# Designing a minibinder against a bacterial ABM domain-containing protein

Our target is a bacterial ABM domain-containing protein.

Target sequence: MIIILARINVRPEKRRELRLTFQAIVEQLRKERGCLRANFYQAAENENEFLVVEEWATHKDTNDHLASDLITVLIGAGSLMVRPPEIMIHTVNNSKKFGSDYQ

Starting minibinder: MREKALRLLDEEFERVRRENKFSDSFDRRFFRLVYNLARSVLERDDDGEFTEEELREVIDLFIRIYLDKVERRRRR

Structure prediction before any mutation:
């Protein structure tokens, strides 16, 4: 399983445009093969800070996504941001749900 | 106000299509994706809070994304 975290800092005057744009992007992203989950969050402590969390089934699906047209749009939306988004790709070797031992 | 916004979107994207003929299937596919995303943004503006100027800026963002990518691909 692969997790992608994209950290976004919006220009304050473009906040609404970026929020609506990424809501639309995430909706399309969820339709891609191998997307297990995708969410767009706004930080409670900073209204101009957003996080996209993506979960992918395989490295192949992740690589196809990173080469996709949607990624081109995401990068192009950088004009709405104070700096380029920070995108981290995490390979998850092991996952454990908290509290699963007593289920 | 939503209907006026969508009409402007359609007019601007039709102008871009007319002035920038598709070279290949990528151009057509990417144009459709960019248009669909722009339309989704305008449809999500339920309160109509975008001013006319902001509306044009939204539409221009997506047009710029399309044109920059298509132009960059043609140079390769």
């Amino acid at each position: 399983m692969i997790i992608i975290l994209a950290r976004i800092n919006v220009r304050p005057e473009k906040r609404r445009e970026l929020r609506l744009t990424f809501q639309a992007i995430v909706e399309q992203l969820r339709k891609e093969r191998g997307c297990l989950r995708a969410n767009f969050y706004q930080a409670a402590e900073n209204e101009n800070e957003f996080l996209v969390v993506e979960e992918w089934a395989t490295h192949k699906d992740t690589n196809d996504h990173l080469a996709s047209d949607l990624i081109t749009v995401l990068i192009g939306a950088g004009s709405l941001m104070v700096r380029p988004p920070e995108i981290m790709i995490h390979t998850v070797n092991n996952s454990k749900k908290f509290g699963s031992d007593y289920q | 106000m939503r209907e006026k916004a969508l009409r402007l979107l359609d007019e601007e994207f039709e102008r871009v299509r007319r002035e920038n003929k598709f070279s290949d299937s990528f151009d057509r596919r990417f144009f459709r994706l960019v248009y669909n995303l722009a339309r989704s943004v305008l449809e999500r503006d339920d309160d109509g809070e975008f001013t006319e100027e902001e509306l044009r800026e939204v539409i221009d963002l997506f047009i710029r994304i399309y044109l920059d990518k298509v132009e960059r691909r043609r140079r390769r």

Every structure and binding effect we discuss is a computational prediction, not a measurement.

## Variant 1

We begin with three changes to the binder: Leu9→Ala, Lys21→Pro and Val34→Thr. Leu9 and Lys21 have no lasting target contact, while Val34, in helix 2, grazes the target's Val73.

Basically, the trio pushes predicted binding downward. Thr34 still grazes Val73, but the binder's Leu33 loses the target's Leu70, and a salt bridge from Asp45 to the target's Arg16 disappears. The effect may be indirect, and we cannot assign it to one change.

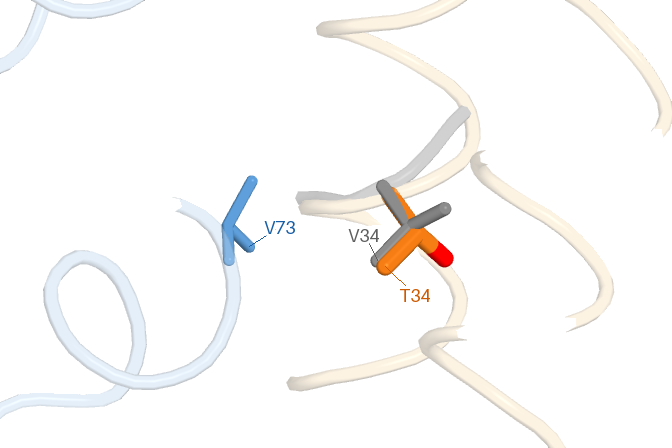
Val34→Thr beside the target's Val73, with the old side chain gray, the new one orange and target residues blue. The close-ups each come from a single predicted structure, whose polar contacts are dashed; the text follows the consensus of the predictions, so the two can differ.

## Variant 2

Next come Leu33→Arg, Phe62→Ser and Lys69→Asn. Leu33, in helix 2, rests against the target's Asp69 and Leu70. In helix 3, Phe62 meets the target's Thr21, and Lys69 its Thr72.

This variant's predicted affinity sinks far below that of the parent sequence, our best design so far. No reliable bound arrangement emerges. Giving up two hydrophobic side chains at once is a plausible cause.

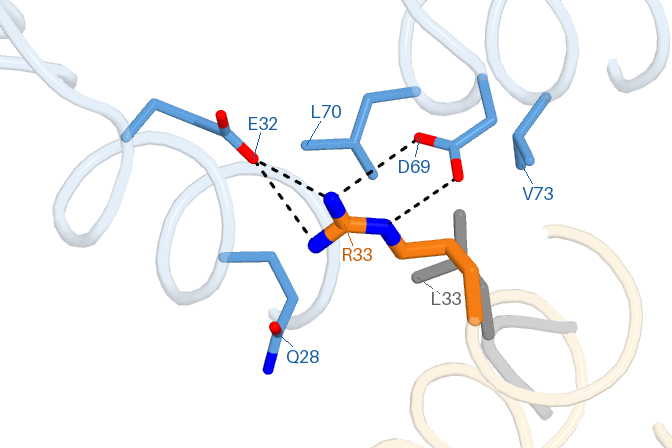
Leu33→Arg, with the target's Gln28, Glu32, Asp69, Leu70 and Val73.

## Variant 3

Now a single change, Ile65→Lys. This helix 3 isoleucine lies against the target's Val73 and Gly76.

The modeling suggests that lysine greatly loosens binding, and the binder can no longer be placed with confidence. Think about that surface: valine and glycine offer a nonpolar patch, with nothing to compensate a buried charge. That is probably why isoleucine suits it.

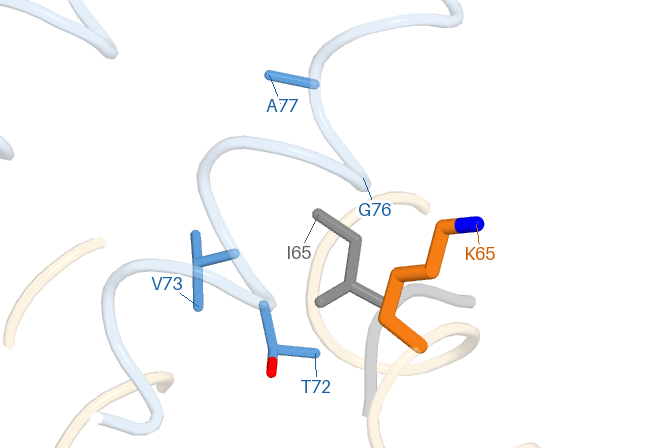
Ile65→Lys, with the target's Thr72, Val73, Gly76 and Ala77.

## Variant 4

Here we have Asn36→Lys, Glu57→Asp and Arg76→Gln. Only Glu57, in helix 3, has a steady contact, a salt bridge to the target's Lys14.

Introduced into the parent sequence, these changes produce a predicted gain in binding, and we carry all three forward. The shorter Asp57 keeps the bridge, Lys36 brushes the target's Gln28, and Gln76 makes no lasting contact. Such small differences don't really explain the gain.

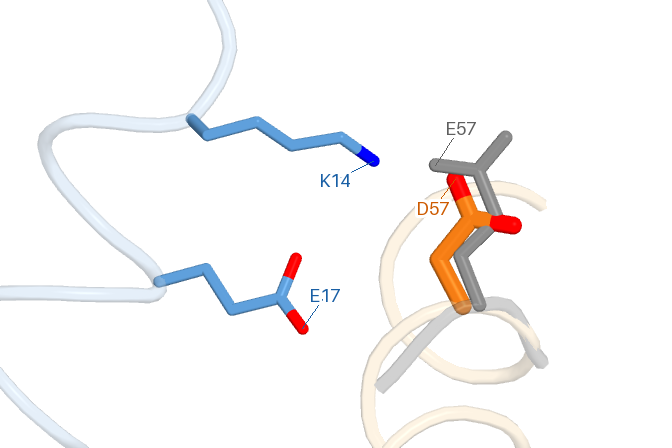
Glu57→Asp, with the target's Lys14 and Glu17.

## Variant 5

Take Leu33→Lys on its own. Remember that this leucine touches the target's Asp69 and Leu70.

Basically, lysine moves expected binding down. It keeps Asp69 but gives up Leu70, and the binder's Phe62 slips off the target's Thr21. You might expect a positive charge to do well near an aspartate, but no salt bridge appears. Hydrophobic packing seems more valuable here.

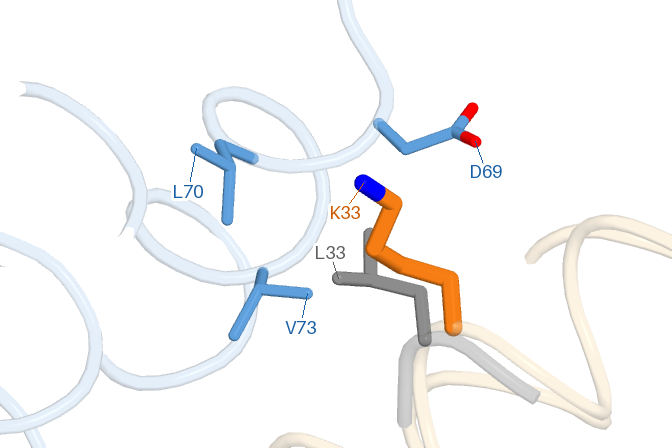
Leu33→Lys, with the target's Asp69, Leu70 and Val73.

## Variant 6

We turn to Leu61→Met in helix 3, where leucine sits against the target's Leu80.

This variant's modeled affinity probably rises above the parent's, so Met61 joins the parent sequence. Its partner is still Leu80, so the contacts alone give no explanation. Perhaps the longer, unbranched side chain settles more comfortably onto that nonpolar surface.

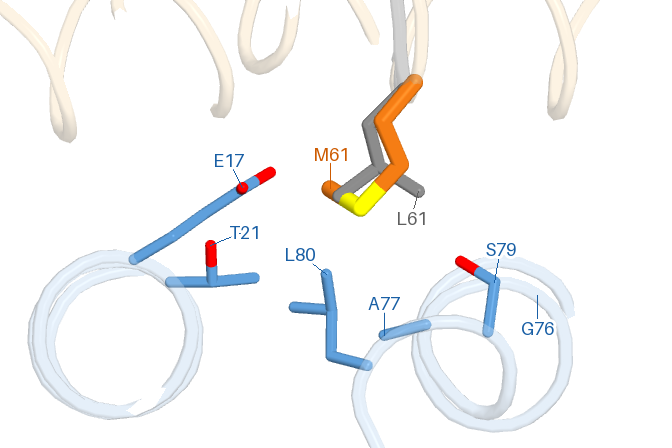
Leu61→Met, with nearby target residues including Ala77 and Leu80.

## Variant 7

Consider Leu37→Val, Arg44→Tyr and Glu49→Phe. In helix 2, Leu37 covers the target's Ala24, Leu70 and Val73, while Arg44 touches its Gln23 and pairs with its Glu27. Glu49, in a loop, packs and forms a salt bridge with the target's Arg16.

The modeled complex suggests much looser binding. Val37 makes only glancing contacts. Tyr44 hydrogen-bonds to Glu27 and Phe49 stays against Arg16, but both original salt bridges go, although the binder's Glu54 picks up Arg16. Valine may be too short to fill the hydrophobic patch.

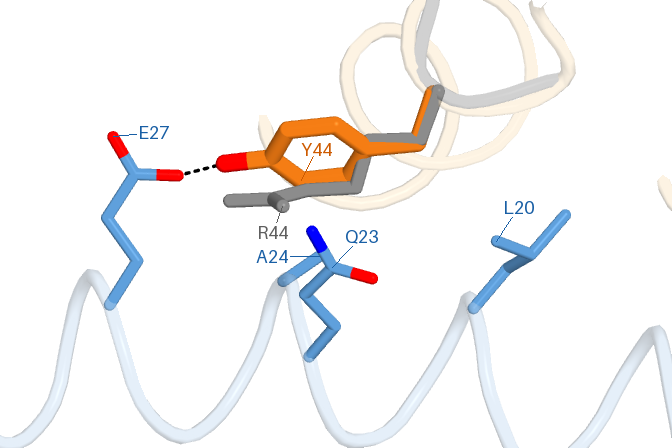
Arg44→Tyr, with the target's Leu20, Gln23, Ala24 and Glu27.

## Variant 8

Now Arg44→Leu alone, replacing the side chain that touches the target's Gln23 and bridges to its Glu27.

In the parent sequence, this change produces essentially no net shift in predicted binding, and we keep arginine. Leu44 packs against the target's Leu20 instead. Apparently a hydrophobic contact can make up for this salt bridge.

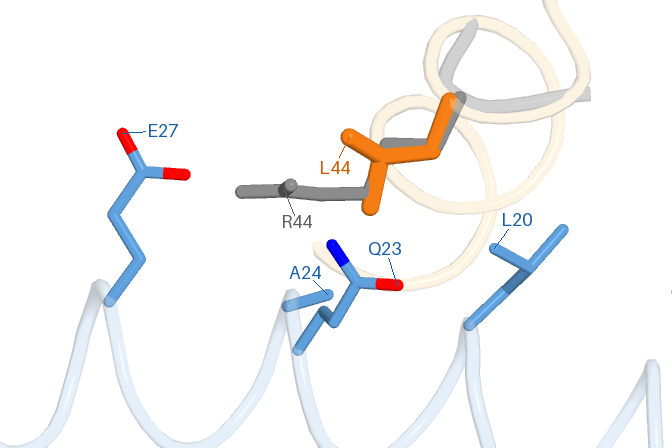
Arg44→Leu, with the target's Leu20, Gln23, Ala24 and Glu27.

## Variant 9

The changes are Asp45→Glu, Arg64→Gln and Lys69→His. The loop residue Asp45 pairs with the target's Arg16. Arg64, in helix 3, hydrogen-bonds to the target's Ser79 and Gly76 backbone, and Lys69 leans on its Thr72.

Basically, this set sends computed binding downward. Glu45 keeps the charge but loses the bridge, Gln64 has no steady partner, and His69 only skims Thr72. The binder's Leu37 also loses the target's Leu70. Several small losses probably add up.

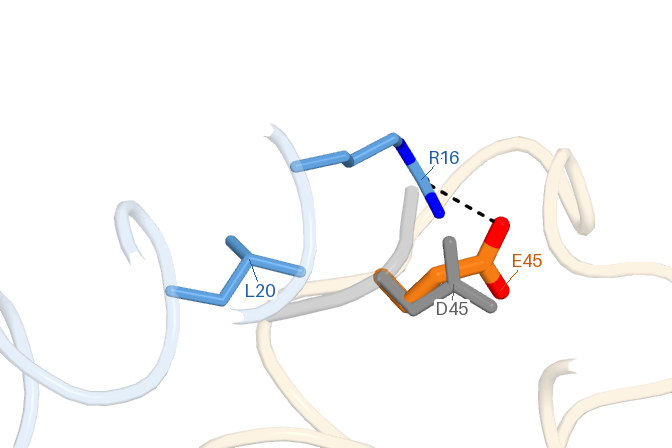
Asp45→Glu, with the target's Arg16 and Leu20.

## Variant 10

Let's look at Phe26→Tyr, Glu49→Ala and Met61→Leu. Phe26, in helix 2, grazes the target's Asp69, Glu49 bridges to its Arg16, and Met61 contacts its Leu80.

The variant's predicted affinity probably falls below the parent's. Tyr26 gains packing and a hydrogen bond with Asp69, but Ala49 touches Arg16 without a charge, and Leu61, though still on Leu80, undoes our earlier gain. Those two changes plausibly outweigh the new bond.

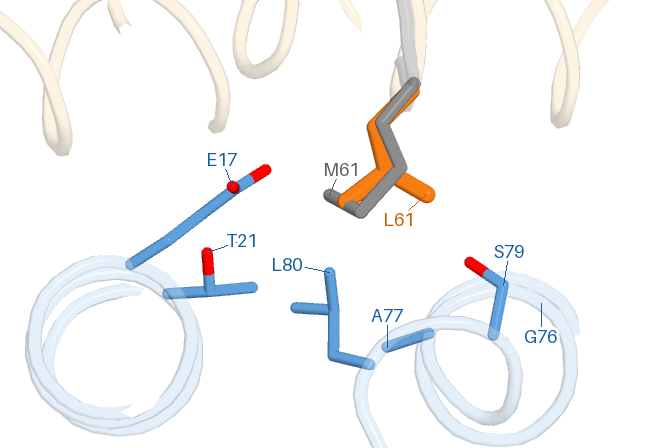
Met61→Leu, with surrounding target residues including Ala77 and Leu80.

## Variant 11

Next are Phe30→Leu, Phe62→Tyr and Lys69→Met. Phe30, in helix 2, spans the target's Asp69, Thr72 and Val73. Phe62 touches the target's Thr21, and Lys69 its Thr72.

The modeled complex points to a sharp loosening of binding. Tyr62 adds a hydrogen bond to Thr21 and Met69 retains Thr72, but Leu30 hardly reaches even Thr72. Losing the broad aromatic face at position 30 is a likely contributor, though we haven't isolated it.

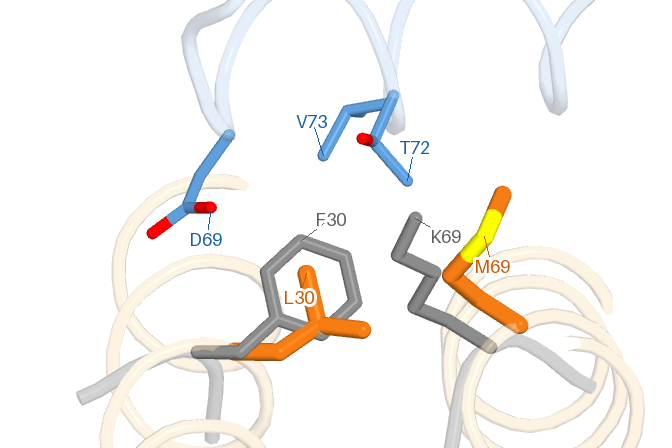
Phe30→Leu and Lys69→Met, with the target's Asp69, Thr72 and Val73.

## Variant 12

Now Asp45→Gln, Phe62→Met and Arg64→Glu. The original residues engage the target's Arg16, Thr21, and Gly76 and Ser79, respectively.

Together, they produce a large predicted loss in binding. Gln45 and Glu64 find no stable partners, and Met62 only brushes the target's Thr21 and Val73. The binder's Glu49 also lets go of Arg16. Helix 2 gains contacts with the target's Glu27 and Gln28, apparently too little to compensate.

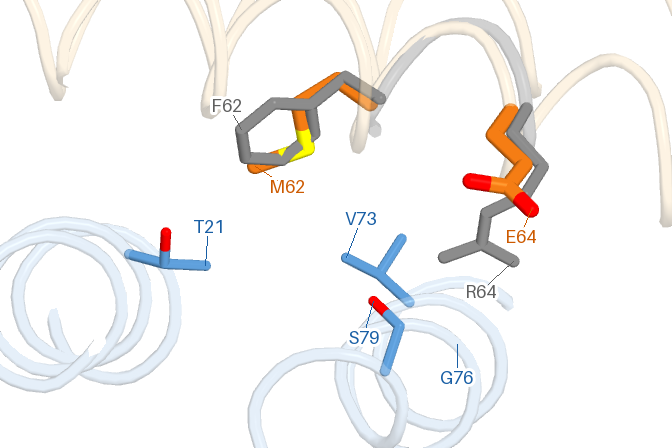
Phe62→Met and Arg64→Glu, with the target's Thr21, Val73, Gly76 and Ser79.

## Variant 13

Here are Phe30→His, Leu33→Asn and Phe62→Thr. Phe30 and Leu33 together cover the target's Asp69, Leu70, Thr72 and Val73, while Phe62 meets its Thr21.

Basically, these changes drive predicted binding steeply down, leaving no trustworthy complex to inspect. All three replace a hydrophobic side chain with a more polar one, which probably removes much of the reason for these surfaces to exclude water together.

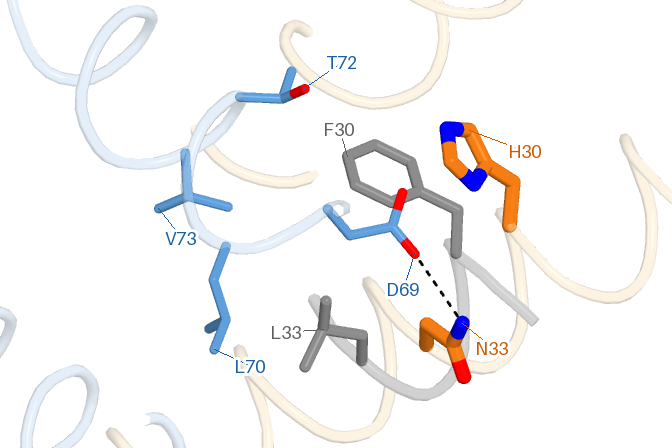
Phe30→His and Leu33→Asn, with the target's Asp69, Leu70, Thr72 and Val73.

## Variant 14

We move to Arg29→His, Ser40→Ile and Met61→Leu. In helix 2, Arg29 forms a salt bridge with the target's Asp69, and Ser40 skims its Ala24 and Glu27. Met61 sits on the target's Leu80.

This variant's expected affinity drops far below the parent's. Ile40 packs against Ala24 and Leu61 keeps Leu80, but His29 has no lasting contact. Histidine is shorter and mostly neutral, so the missing bridge may compound the cost of giving up methionine.

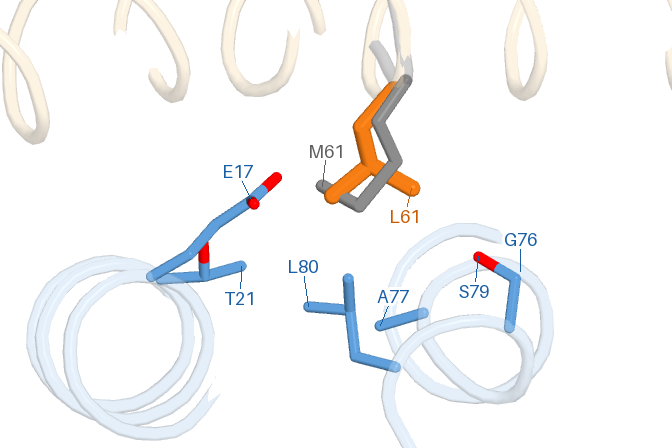
Met61→Leu, with target neighbors including Gly76, Ala77, Ser79 and Leu80.

## Variant 15

Take Asn20→His, in a binder loop with no steady target contact.

The modeled complex suggests that binding is about unchanged, and the parent sequence stands. Histidine finds no partner either, so this position presumably has little say in the interface.

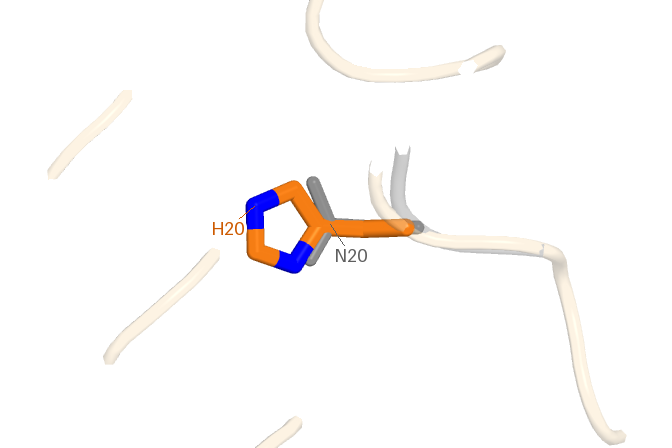
Asn20→His, with no target residue near enough to draw.

## Variant 16

Now Phe30→His, Asp45→Phe and Glu49→Tyr. Phe30 covers the target's Asp69, Thr72 and Val73, and both acidic residues pair with its Arg16.

In the parent sequence, this combination produces a heavy loss in computed binding. His30 keeps Asp69 and Thr72 but misses Val73. Phe45 lands on the target's Leu20, and Tyr49 makes a backbone hydrogen bond with Arg16. Losing both salt bridges along with some hydrophobic cover could explain the drop.

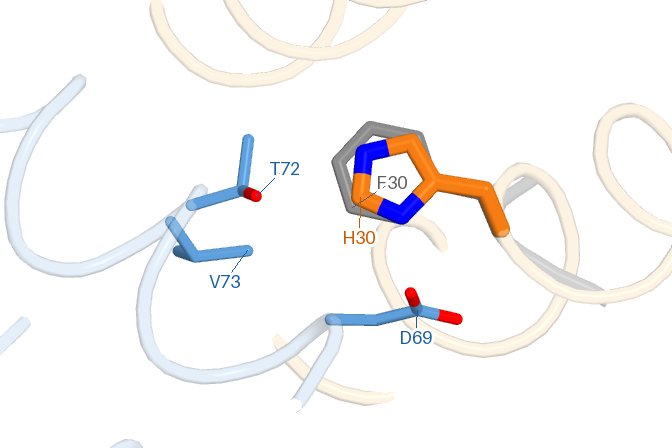
Phe30→His, with the target's Asp69, Thr72 and Val73.

## Variant 17

Consider Glu14→Ala, Arg44→Leu and Phe50→Leu. Glu14, in helix 1, has no steady target contact. Arg44 engages the target's Gln23 and Glu27, and the loop residue Phe50 lies against its Glu17 and Leu20.

Basically, these changes push predicted binding upward, and all three enter the parent sequence. Leu44 packs against the target's Gln23, Ala24 and Glu27, while Leu50 adds its Arg16 to the old contacts. The binder's Asp45 and Glu49 give up their bridges to Arg16, with Asp45 now touching Leu20 and Glu49 pairing with the target's Arg19. The loop may be fitting more closely. Since Leu44 alone made no difference, the gain presumably needs one or both other changes.

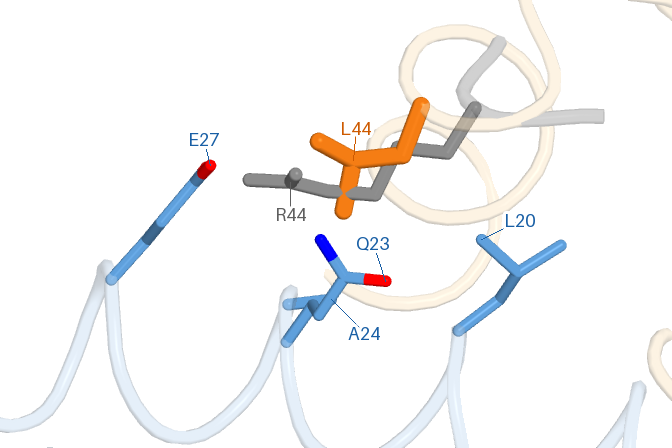
Arg44→Leu, shown with the target's Leu20, Gln23, Ala24 and Glu27.

## Variant 18

We take Arg29→Tyr, Glu54→His and Arg64→Asp. Arg29 pairs with the target's Asp69. Glu54, in helix 3, bridges to the target's Arg16 while lying against the like-charged Glu17, and Arg64 hydrogen-bonds to its Ser79.

The variant's predicted affinity sinks far below the parent's. Tyr29 and Asp64 have no steady partners, and His54 retains only the packing on Glu17. Relieving charge repulsion apparently cannot repay two salt bridges and a hydrogen bond.

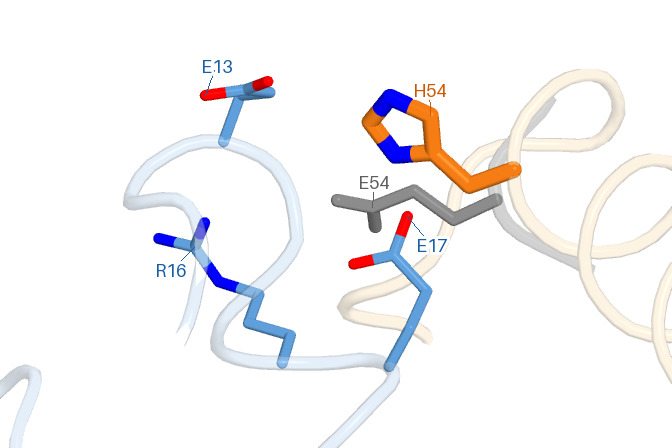
Glu54→His, with the target's Glu13, Arg16 and Glu17.

## What this target wants

Our best design is variant 17, carrying Glu14→Ala, Asn36→Lys, Arg44→Leu, Phe50→Leu, Glu57→Asp, Leu61→Met and Arg76→Gln. It is predicted to bind far better than the starting design, with a confidently modeled interface.

Final sequence: MREKALRLLDEEFARVRRENKFSDSFDRRFFRLVYKLARSVLELDDDGELTEEELRDVIDMFIRIYLDKVERRRRQ

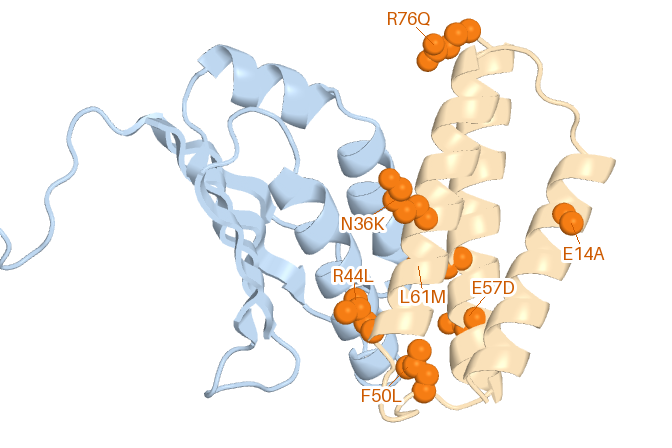
The final complex, with the target pale blue, the binder pale orange and side chains that differ from the start as orange spheres.

So what do the predictions favor? First, a hydrophobic face on binder helices 2 and 3. Phe30, Leu33, Leu37, Phe62 and Ile65 cover the region around the target's Leu70 and Val73, and Met61 meets its Ala77 and Leu80. Val41 and Leu50 extend the packing to the target's Leu20, while position 44 accepts either leucine or arginine. Single changes support Leu33, Met61 and Ile65 most directly.

Second, they favor complementary polar groups around that face: Arg29 for the target's Asp69, Arg64 for its Ser79, and acidic residues at 49, 54 and 57 for its Arg19, Arg16 and Lys14. This evidence comes from combined changes, and individual salt bridges seem replaceable.

Finally, the predictions argue against lysine at binder positions 33 and 65 and, less directly, against smaller or more polar side chains at 30, 37 and 62. Avoid stripping several polar contacts without replacing them, and don't count on an extra hydrogen bond to make up for lost packing.